Designing an antibody Fv against RimP

The chemical problem at this site is to satisfy charged and greasy surfaces side by side. The target, ribosome maturation factor RimP from Bacillota, presents a helical stretch bearing lysine and arginine next to strands that mix aliphatic and charged side chains.

Target sequence: MDRALLRDKDFVRFAGEIVDVSLYKAVDGRKAYQGRLVGIEDGKIILTDEQDNRIEFPREQVAKTKLAVIF

Starting Fv: VH: QVQLQQPGTELVKPGASVKLSCKASGYTFTDSAMHWVKQRPGQGLEWIGHIFPDFGITNYNEKFKRMATLTVDKSSSTAYMQLSSLTSEDSAVYYCARGMRGDALIMDYWGQGTSVTVSS VL: EIQMTQTTSSLSASLGDRVTISCRASQDIDNELNWYQQKPDGTVKLLIYYASNLESGVPSRFSGSGSGTDYSLTISNLEQEDIATYFCQQSDSLPITFGGGTKLEIK

Predicted starting complex, target first:
């Protein structure tokens, strides 16, 4: 799957799927994150990692979100 | 064998609140959104909102935002909807429904519904 | 918000018939149209998603078609168990909205 998430509804409809998030500027030394999409709330894209830790990115800091390709 | 268990009936007085439950089984509760849908006789189906159990993230239909509150208890795999300040217009069947994998805006499994009656 | 219209509120047909139920959206929904069956006991199940994809476990006598604003559900070879109300639902925009339903009865 190669579908980019462009509209707010995409962050709702693909909740539960693994996504790749690219940032305009690094956060914690990283510009790329992969996690389970939880959704979007208050302008923030929300993921979880393998330990179910919450990871949030303000929408304006995110350059691109895509459904992950799992090898 | 996905199942969503809802109580059959609730009787409530006008002005009161009710908390409806939806107990999920047969899948990983935290992987999917849970929707709530209202059905009054003759009015069809109305989407109230949904909650994604991870961290309780919600989206509401603006029409219901002031009276409905969605929560979950992850430890019991149970979703809840609290409806407040009930009137006779709130008498209806309320369904919970699971969001489909690959598109959470589609509801692939439904509970049997709870019939809420608001009576004087 | 997108309005979904099912003009026919009830429909009567005979066993073995082919029936078509129509659904119209107030704007183009790009095949993001889903169909649900509600049995008389209140049991609801997903039949069709994305206009034409048959959900697993649904009999092949059910099919969906349409595009843009106009969509249809077709039931071929009507059976007694198909007595139900059928709802369309758009998933193109929030809030999610449903058609008013078409109640199907057997003569």
């Amino acid at each position: 799957m190669d579908r980019a998430l462009l509209r707010d509804k995409d962050f709702v409809r693909f909740a539960g799927e693994i996504v790749d998030v690219s940032l305009y500027k690094a956060v914690d030394g990283r510009k790329a994150y992969q996690g389970r999409l939880v959704g979007i709330e208050d302008g923030k894209i929300i993921l979880t990692d393998e330990q179910d830790n919450r990871i949030e990115f303000p929408r304006e800091q995110v350059a691109k979100t895509k459904l992950a390709v799992i090898f | 064998q996905v199942q969503l268990q809802q109580p059959g009936t609730e009787l409530v007085k006008p002005g009161a609140s009710v908390k409806l439950s939806c107990k999920a089984s047969g899948y990983t509760f935290t992987d999917s959104a849970m929707h709530w849908v209202k059905q009054r006789p003759g009015q069809g189906l109305e989407w109230i909102g949904h909650i994604f159990p991870d961290f309780g993230i919600t989206n509401y239909n603006e029409k219901f935002k002031r009276m409905a509150t969605l929560t979950v208890d992850k430890s019991s795999s149970t979703a809840y909807m609290q409806l407040s300040s009930l009137t006779s217009e709130d008498s209806a069947v309320y369904y919970c429904a699971r969001g489909m994998r690959g598109d959470a805006l589609i509801m692939d499994y439904w509970g049997q519904g709870t019939s809420v009656t608001v009576s004087s | 918000e997108i309005q979904m219209t099912q003009t026919t509120s009830s429909l009567s047909a005979s066993l073995g018939d082919r029936v078509t139920i129509s659904c119209r959206a107030s704007q183009d929904i790009d095949n993001e149209l889903n169909w649900y069956q509600q049995k008389p006991d209140g049991t609801v199940k997903l039949l069709i998603y994305y206009a034409s994809n048959l959900e697993s476990g649904v009999p092949s006598r059910f099919s969906g078609s349409g595009s843009g604003t106009d969509y249809s559900l077709t039931i071929s070879n009507l059976e007694q168990e198909d007595i139900a109300t059928y709802f369309c639902q758009q998933s193109d925009s929030l809030p999610i909205t449903f058609g008013g339903g078409t109640k199907l009865e057997i003569k």

All structures and outcomes here are computed, and none is confirmed by experiment. Numbering is sequential along each chain rather than by an antibody scheme. Each mutant is made from, and compared with, the best design so far, called the parent.

1. The first mutant is heavy-chain F55L/light-chain E32Y. F55, in CDR-H2, lies against target T48 and R54, while E32, in CDR-L1, forms salt bridges with target K9 and R13. Together the edits raise predicted affinity, and both are carried forward. L55 adds target V38 to its contacts, Y32 rests against R13, and the backbones of light-chain S91 and D92 gain hydrogen bonds to R13. Better packing may outweigh the lost salt bridges.

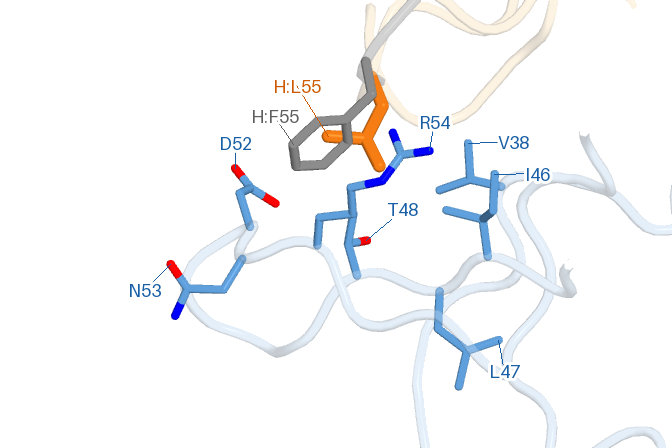
Heavy-chain F55L near target V38, T48 and R54, with the old side chain gray, the new one orange and target residues blue. These views use one predicted model apiece and draw its polar contacts as dashes; the text goes by what most predictions agree on, which may be fewer bonds.

2. Next comes heavy-chain F52Y/D54L/G102H. F52 touches target A15. D54 contacts target V38 and hydrogen-bonds to T48, but sits near the target's like-charged D52. G102, in CDR-H3, bonds through its backbone to target E17. This mutant is predicted to bind far more tightly and becomes the parent. Y52 hydrogen-bonds to the target G16 backbone and reaches V38, L54 packs against the strands without charge repulsion, and H102 adds a side-chain bond to E17. Any of these could help offset the loss of heavy-chain R101's salt bridge to E17.

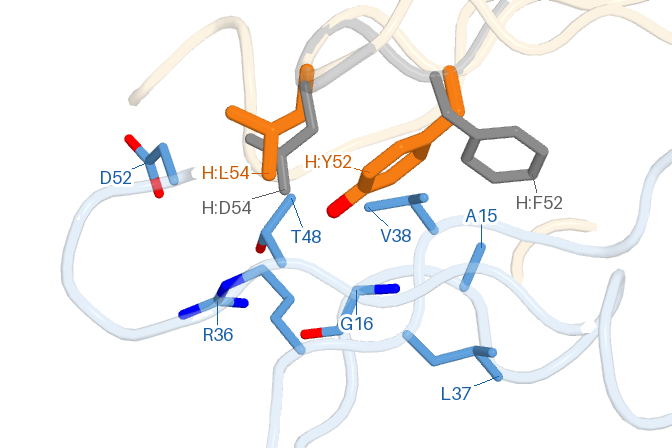
Heavy-chain F52Y/D54L near target A15, G16, V38, T48 and D52.

3. Consider heavy-chain N59E/A104V with light-chain Y32R. N59 grazes target V12, A104 shares a backbone hydrogen bond with target R13, and both A104 and Y32 lean on that arginine. In the model, this set appears to disfavor binding. E59 packs against V12 and V104 keeps alanine's contacts, but R32 puts a positive charge beside R13. Repulsion is the likeliest cost.

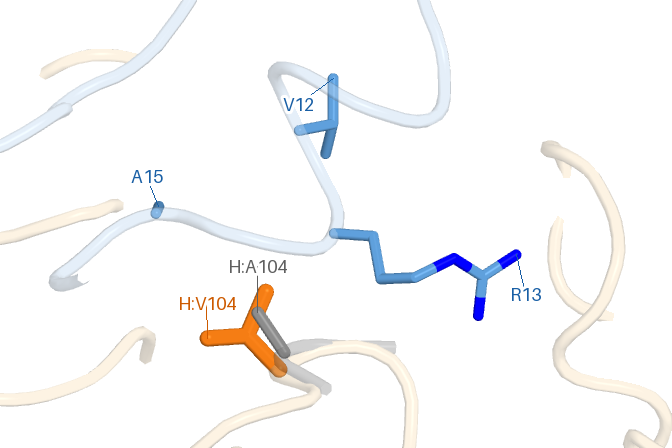
Heavy-chain A104V near target V12, R13 and A15.

4. In heavy-chain Y52L/light-chain D92N, the tyrosine being replaced spans target A15, G16 and V38. D92, in CDR-L3, makes a salt bridge with target K9 and backbone bonds to K9 and R13. The predicted advantage goes to the parent. L52 reaches only A15, and N92 hydrogen-bonds to K9 but loses the salt bridge and the R13 bond. Either loss could matter.

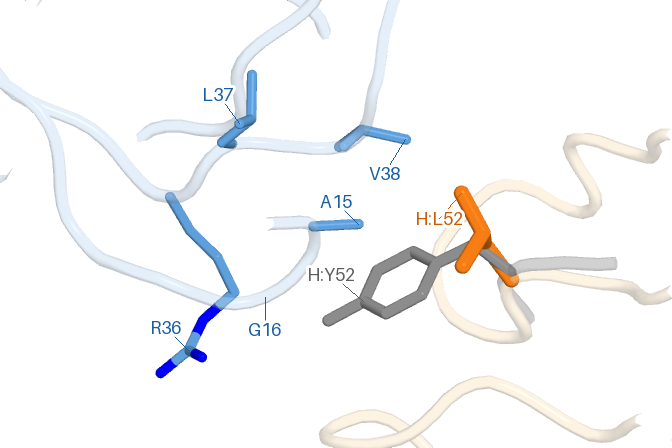
Heavy-chain Y52L near target A15, G16 and V38.

5. Heavy-chain Y52D/L55D/A104T changes two residues that cover target V38 and one that holds the target R13 backbone. The mutant is expected to show a large loss of affinity. It has no reliable modelled pose, so contacts cannot explain the result. Placing two carboxylates against a largely nonpolar patch is plausibly expensive.

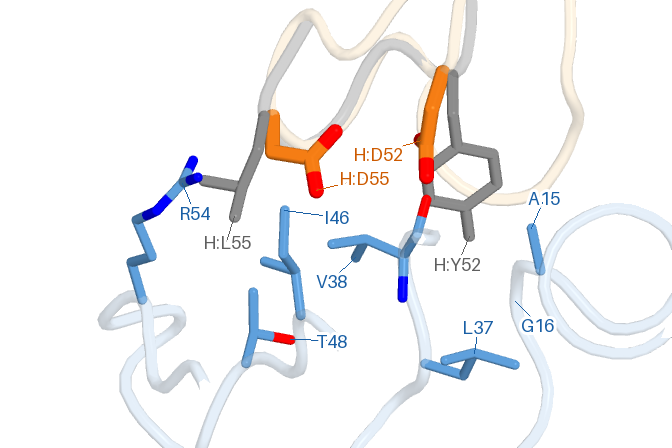
Heavy-chain Y52D/L55D overlaid on the parent's pose, near target A15, V38, T48 and R54.

6. Take heavy-chain L55S/light-chain S91M. L55 covers target V38, T48 and R54, and the S91 backbone bonds to target R13. The mutant is predicted to lose much of its affinity. S55 only brushes V38, and neighboring heavy-chain Y52 and L54 lose their V38 contacts. M91 gives up the R13 bond and scarcely reaches target K9. Serine seems too small to support the hydrophobic cluster, although the light-chain edit may contribute too.

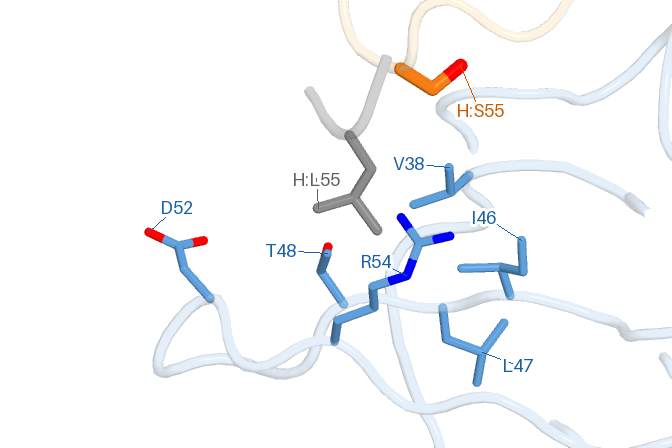
Heavy-chain L55S near target V38, T48 and R54.

7. Heavy-chain D103N/light-chain S91L alters two partners of target R13: D103 forms a salt bridge with it, and S91 a backbone hydrogen bond. These edits sharply lower predicted affinity. N103 still touches R13 but has no charge, and the backbones of light-chain residues 91 and 92 both release it. A new hydrogen bond from light-chain Y32 apparently cannot compensate.

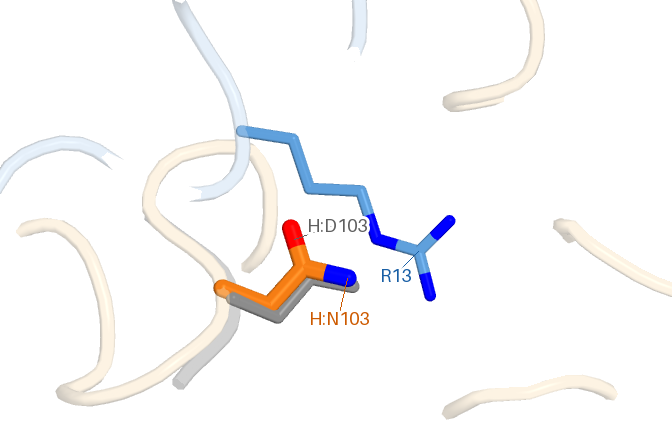
Heavy-chain D103N beside target R13.

8. Now consider heavy-chain A104Q/light-chain I96L. A104 packs against target R13 and bonds to its backbone, while I96, in CDR-L3, has no lasting target contact. This mutant is predicted to bind more tightly and becomes the parent. Q104 preserves the R13 contacts, extends to target A15 and hydrogen-bonds to its backbone. A long, neutral side chain with an amide tip seems suited to that reach. L96 stays off the target, but an indirect contribution cannot be excluded.

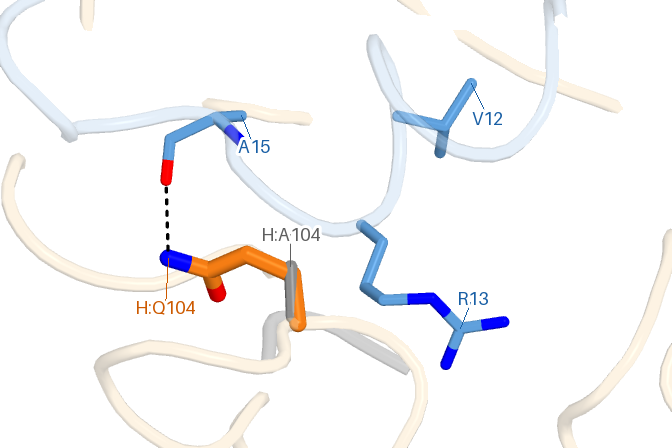
Heavy-chain A104Q near target V12, R13 and A15.

9. Heavy-chain T30Q comes with light-chain Y32D/D92Q. T30, in CDR-H1, makes no steady target contact, Y32 rests on target R13, and D92 pairs with target K9. The combination appears to disfavor binding in the model. Q30 remains uninvolved. D32 forms salt bridges with K9 and R13, but Q92 loses its predecessor's salt bridge and R13 bond, and heavy-chain H102 loses its backbone bond to target E17. As in the first mutant, more ion pairs need not mean a better predicted interface.

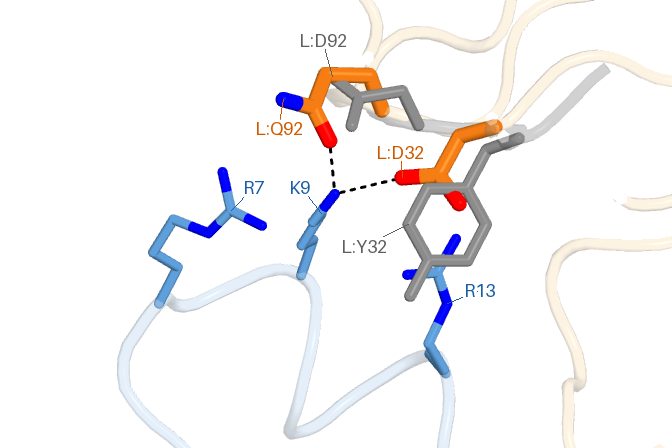
Light-chain Y32D/D92Q near target K9 and R13.

10. The next mutant is heavy-chain D31A with light-chain D92N/S93F. D31 has no steady contact, D92 holds target K9 and R13, and S93 skims K9. The parent has a large predicted advantage. The Fv adopts a different pose, with N92 and F93 on R13 and A31 just reaching target I70. Losing the K9 salt bridge may contribute, but D92N also appears in the milder fourth mutant, so it is unlikely to be the whole explanation.

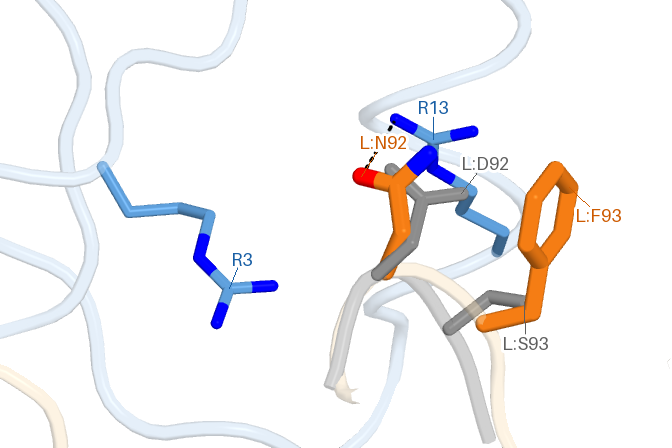
Light-chain D92N/S93F near target R3 and R13, with the parent overlaid on the mutant's pose.

11. Heavy-chain Y52D/D103E/L105S replaces the tyrosine bonded to target G16 and two CDR-H3 residues lying against target R13, one of them through a salt bridge. A large loss of affinity is predicted. No dependable pose emerges, so the cause is uncertain. E103 retains the negative charge, but the other edits remove substantial packing surface.

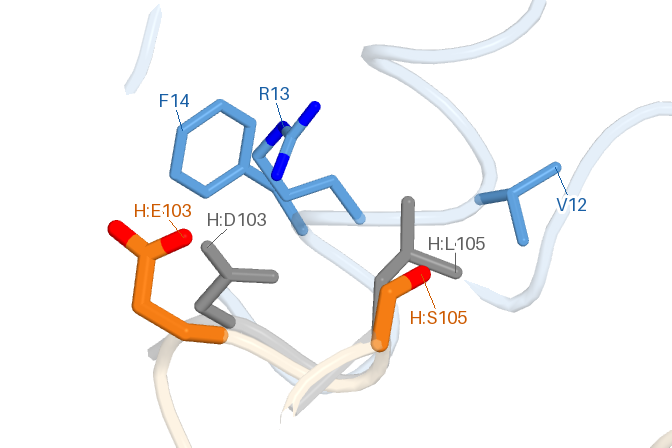
Heavy-chain D103E/L105S overlaid on the parent's pose, near target V12, R13 and F14.

12. In heavy-chain D31H/Y52N, the original D31 stands clear of the target, while Y52 covers target A15 and V38 and bonds to G16. The mutant is expected to lose a great deal of affinity. H31 merely grazes target R36. N52 finds a hydrogen bond to the V38 backbone but loses the ring's contacts, suggesting that a hydrogen bond alone cannot replace tyrosine.

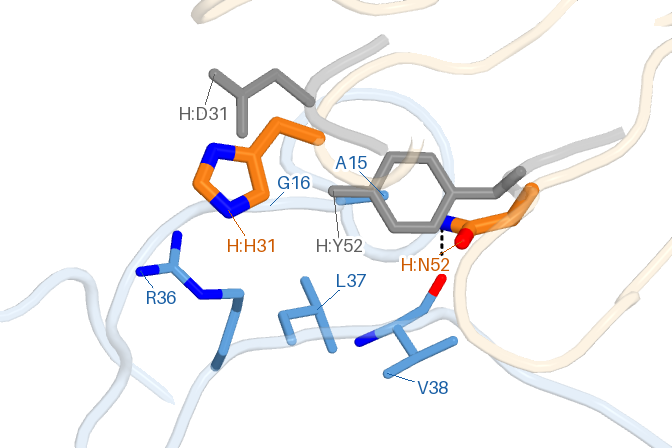
Heavy-chain D31H/Y52N near target A15, G16, R36 and V38.

13. Heavy-chain Y52S/Q104R comes with light-chain Y32E. Y52 and Q104 bond to the target backbone around A15, and Y32 lies against target R13. These edits greatly lower predicted affinity, and the pose is too uncertain to interpret. Removing two aromatic rings and introducing a positive charge near R13 are both plausible costs.

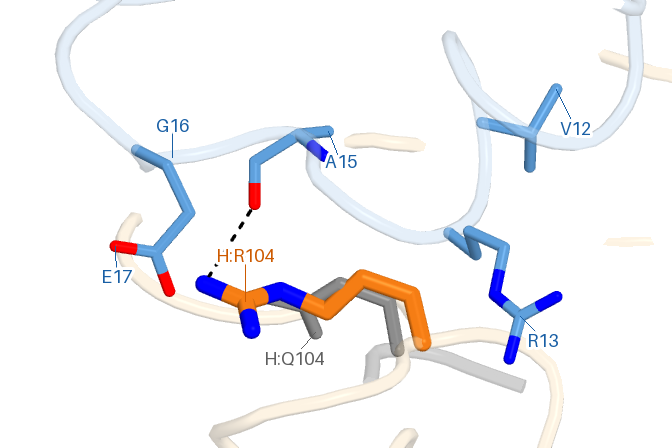
Heavy-chain Q104R near target R13, A15 and E17.

14. Heavy-chain L54I/L55T changes adjacent leucines. In this parent, L54 touches target T48, and L55 touches V38, T48 and R54. The mutant is predicted to bind far less tightly. I54 has no stable contact, T55 retains only V38, and heavy-chain R101 now sits near the like-charged target R36. Both new side chains branch at the beta carbon, so shape and reach probably matter as well as hydrophobicity.

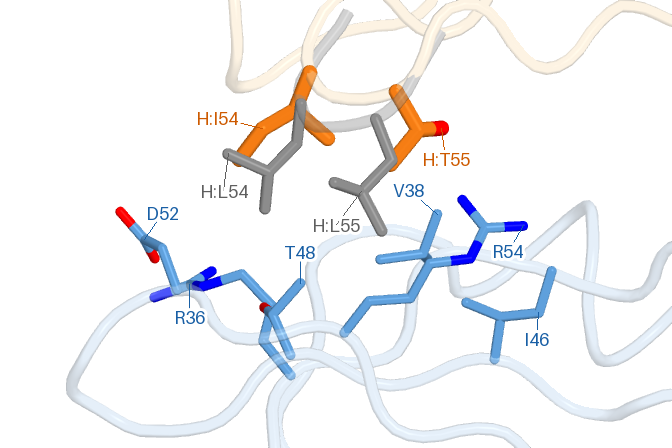
Heavy-chain L54I/L55T near target V38, T48 and R54.

15. Consider heavy-chain Y52V/light-chain S91W. Y52 hydrogen-bonds to target G16, and the S91 backbone to target R13. In the model, the pair appears to disfavor binding strongly. V52 keeps contact with target A15 and V38 but cannot make the G16 bond. W91 packs against R13, while light-chain Y32 loses that contact and D92 loses both backbone bonds. The bulky indole probably disrupts this network.

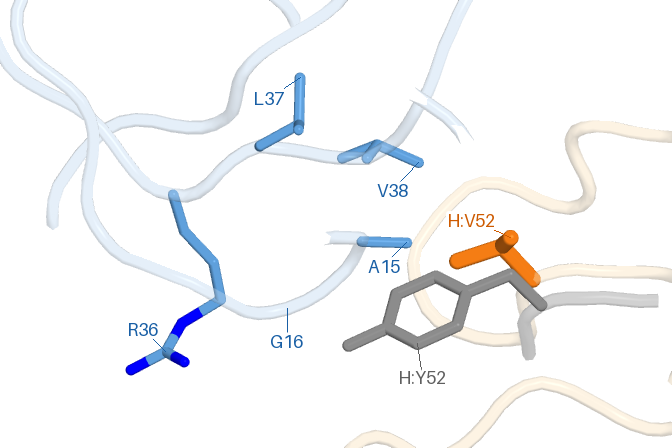
Heavy-chain Y52V near target A15, G16 and V38.

16. Heavy-chain L54W/light-chain D92I replaces the leucine on target T48 and the aspartate paired with target K9. The predicted advantage lies heavily with the parent. The mutant has no trustworthy pose, so crowding by tryptophan and loss of the salt bridge remain guesses.

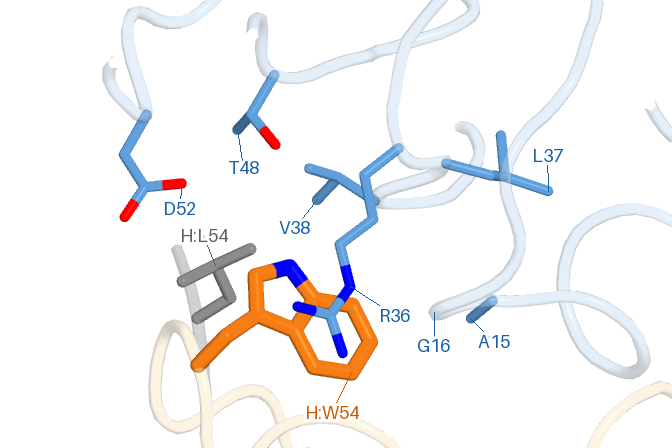
Heavy-chain L54W near target V38, T48 and D52.

The best design overall is the eighth mutant, carrying heavy-chain F52Y/D54L/F55L/G102H/A104Q and light-chain E32Y/I96L. Its modelled interface is confident, and it is predicted to bind far better than the starting Fv.

Final Fv: VH: QVQLQQPGTELVKPGASVKLSCKASGYTFTDSAMHWVKQRPGQGLEWIGHIYPLLGITNYNEKFKRMATLTVDKSSSTAYMQLSSLTSEDSAVYYCARGMRHDQLIMDYWGQGTSVTVSS VL: EIQMTQTTSSLSASLGDRVTISCRASQDIDNYLNWYQQKPDGTVKLLIYYASNLESGVPSRFSGSGSGTDYSLTISNLEQEDIATYFCQQSDSLPLTFGGGTKLEIK

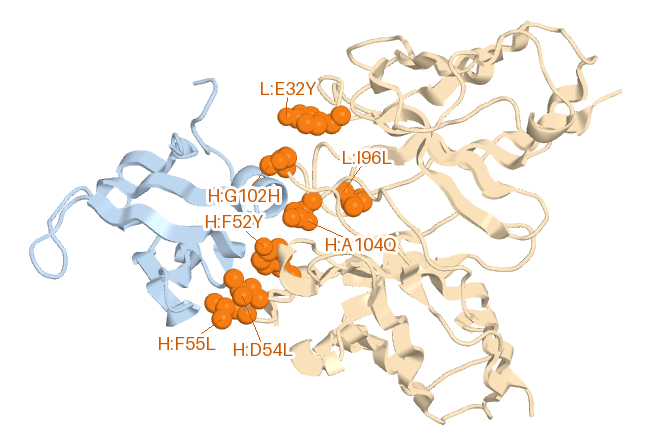
The whole final complex, with the target pale blue, the binder pale orange and side chains that differ from the start as orange spheres.

What does this target want? Every mutant combines edits, so individual preferences remain inferences. On the target strands, the predictions favor tyrosine at heavy-chain 52, which both packs and bonds to G16, and leucines at heavy-chain 54 and 55 over V38, T48 and R54. They favor histidine at heavy-chain 102 for target E17 and glutamine at heavy-chain 104 for the target A15 backbone.

On the target helix, they favor aspartates at heavy-chain 103 and light-chain 92, paired with R13 and K9 respectively. Heavy-chain L105 and light-chain Y32 pack around R13, and a small serine at light-chain 91 seems to leave room for backbone bonds to it.

The predictions argue against positive charge beside target R13, bulk at light-chain 91 and neutralizing either aspartate. They also discourage losing the ring at heavy-chain 52, or exchanging the two CDR-H2 leucines for acidic, smaller, beta-branched or much larger side chains.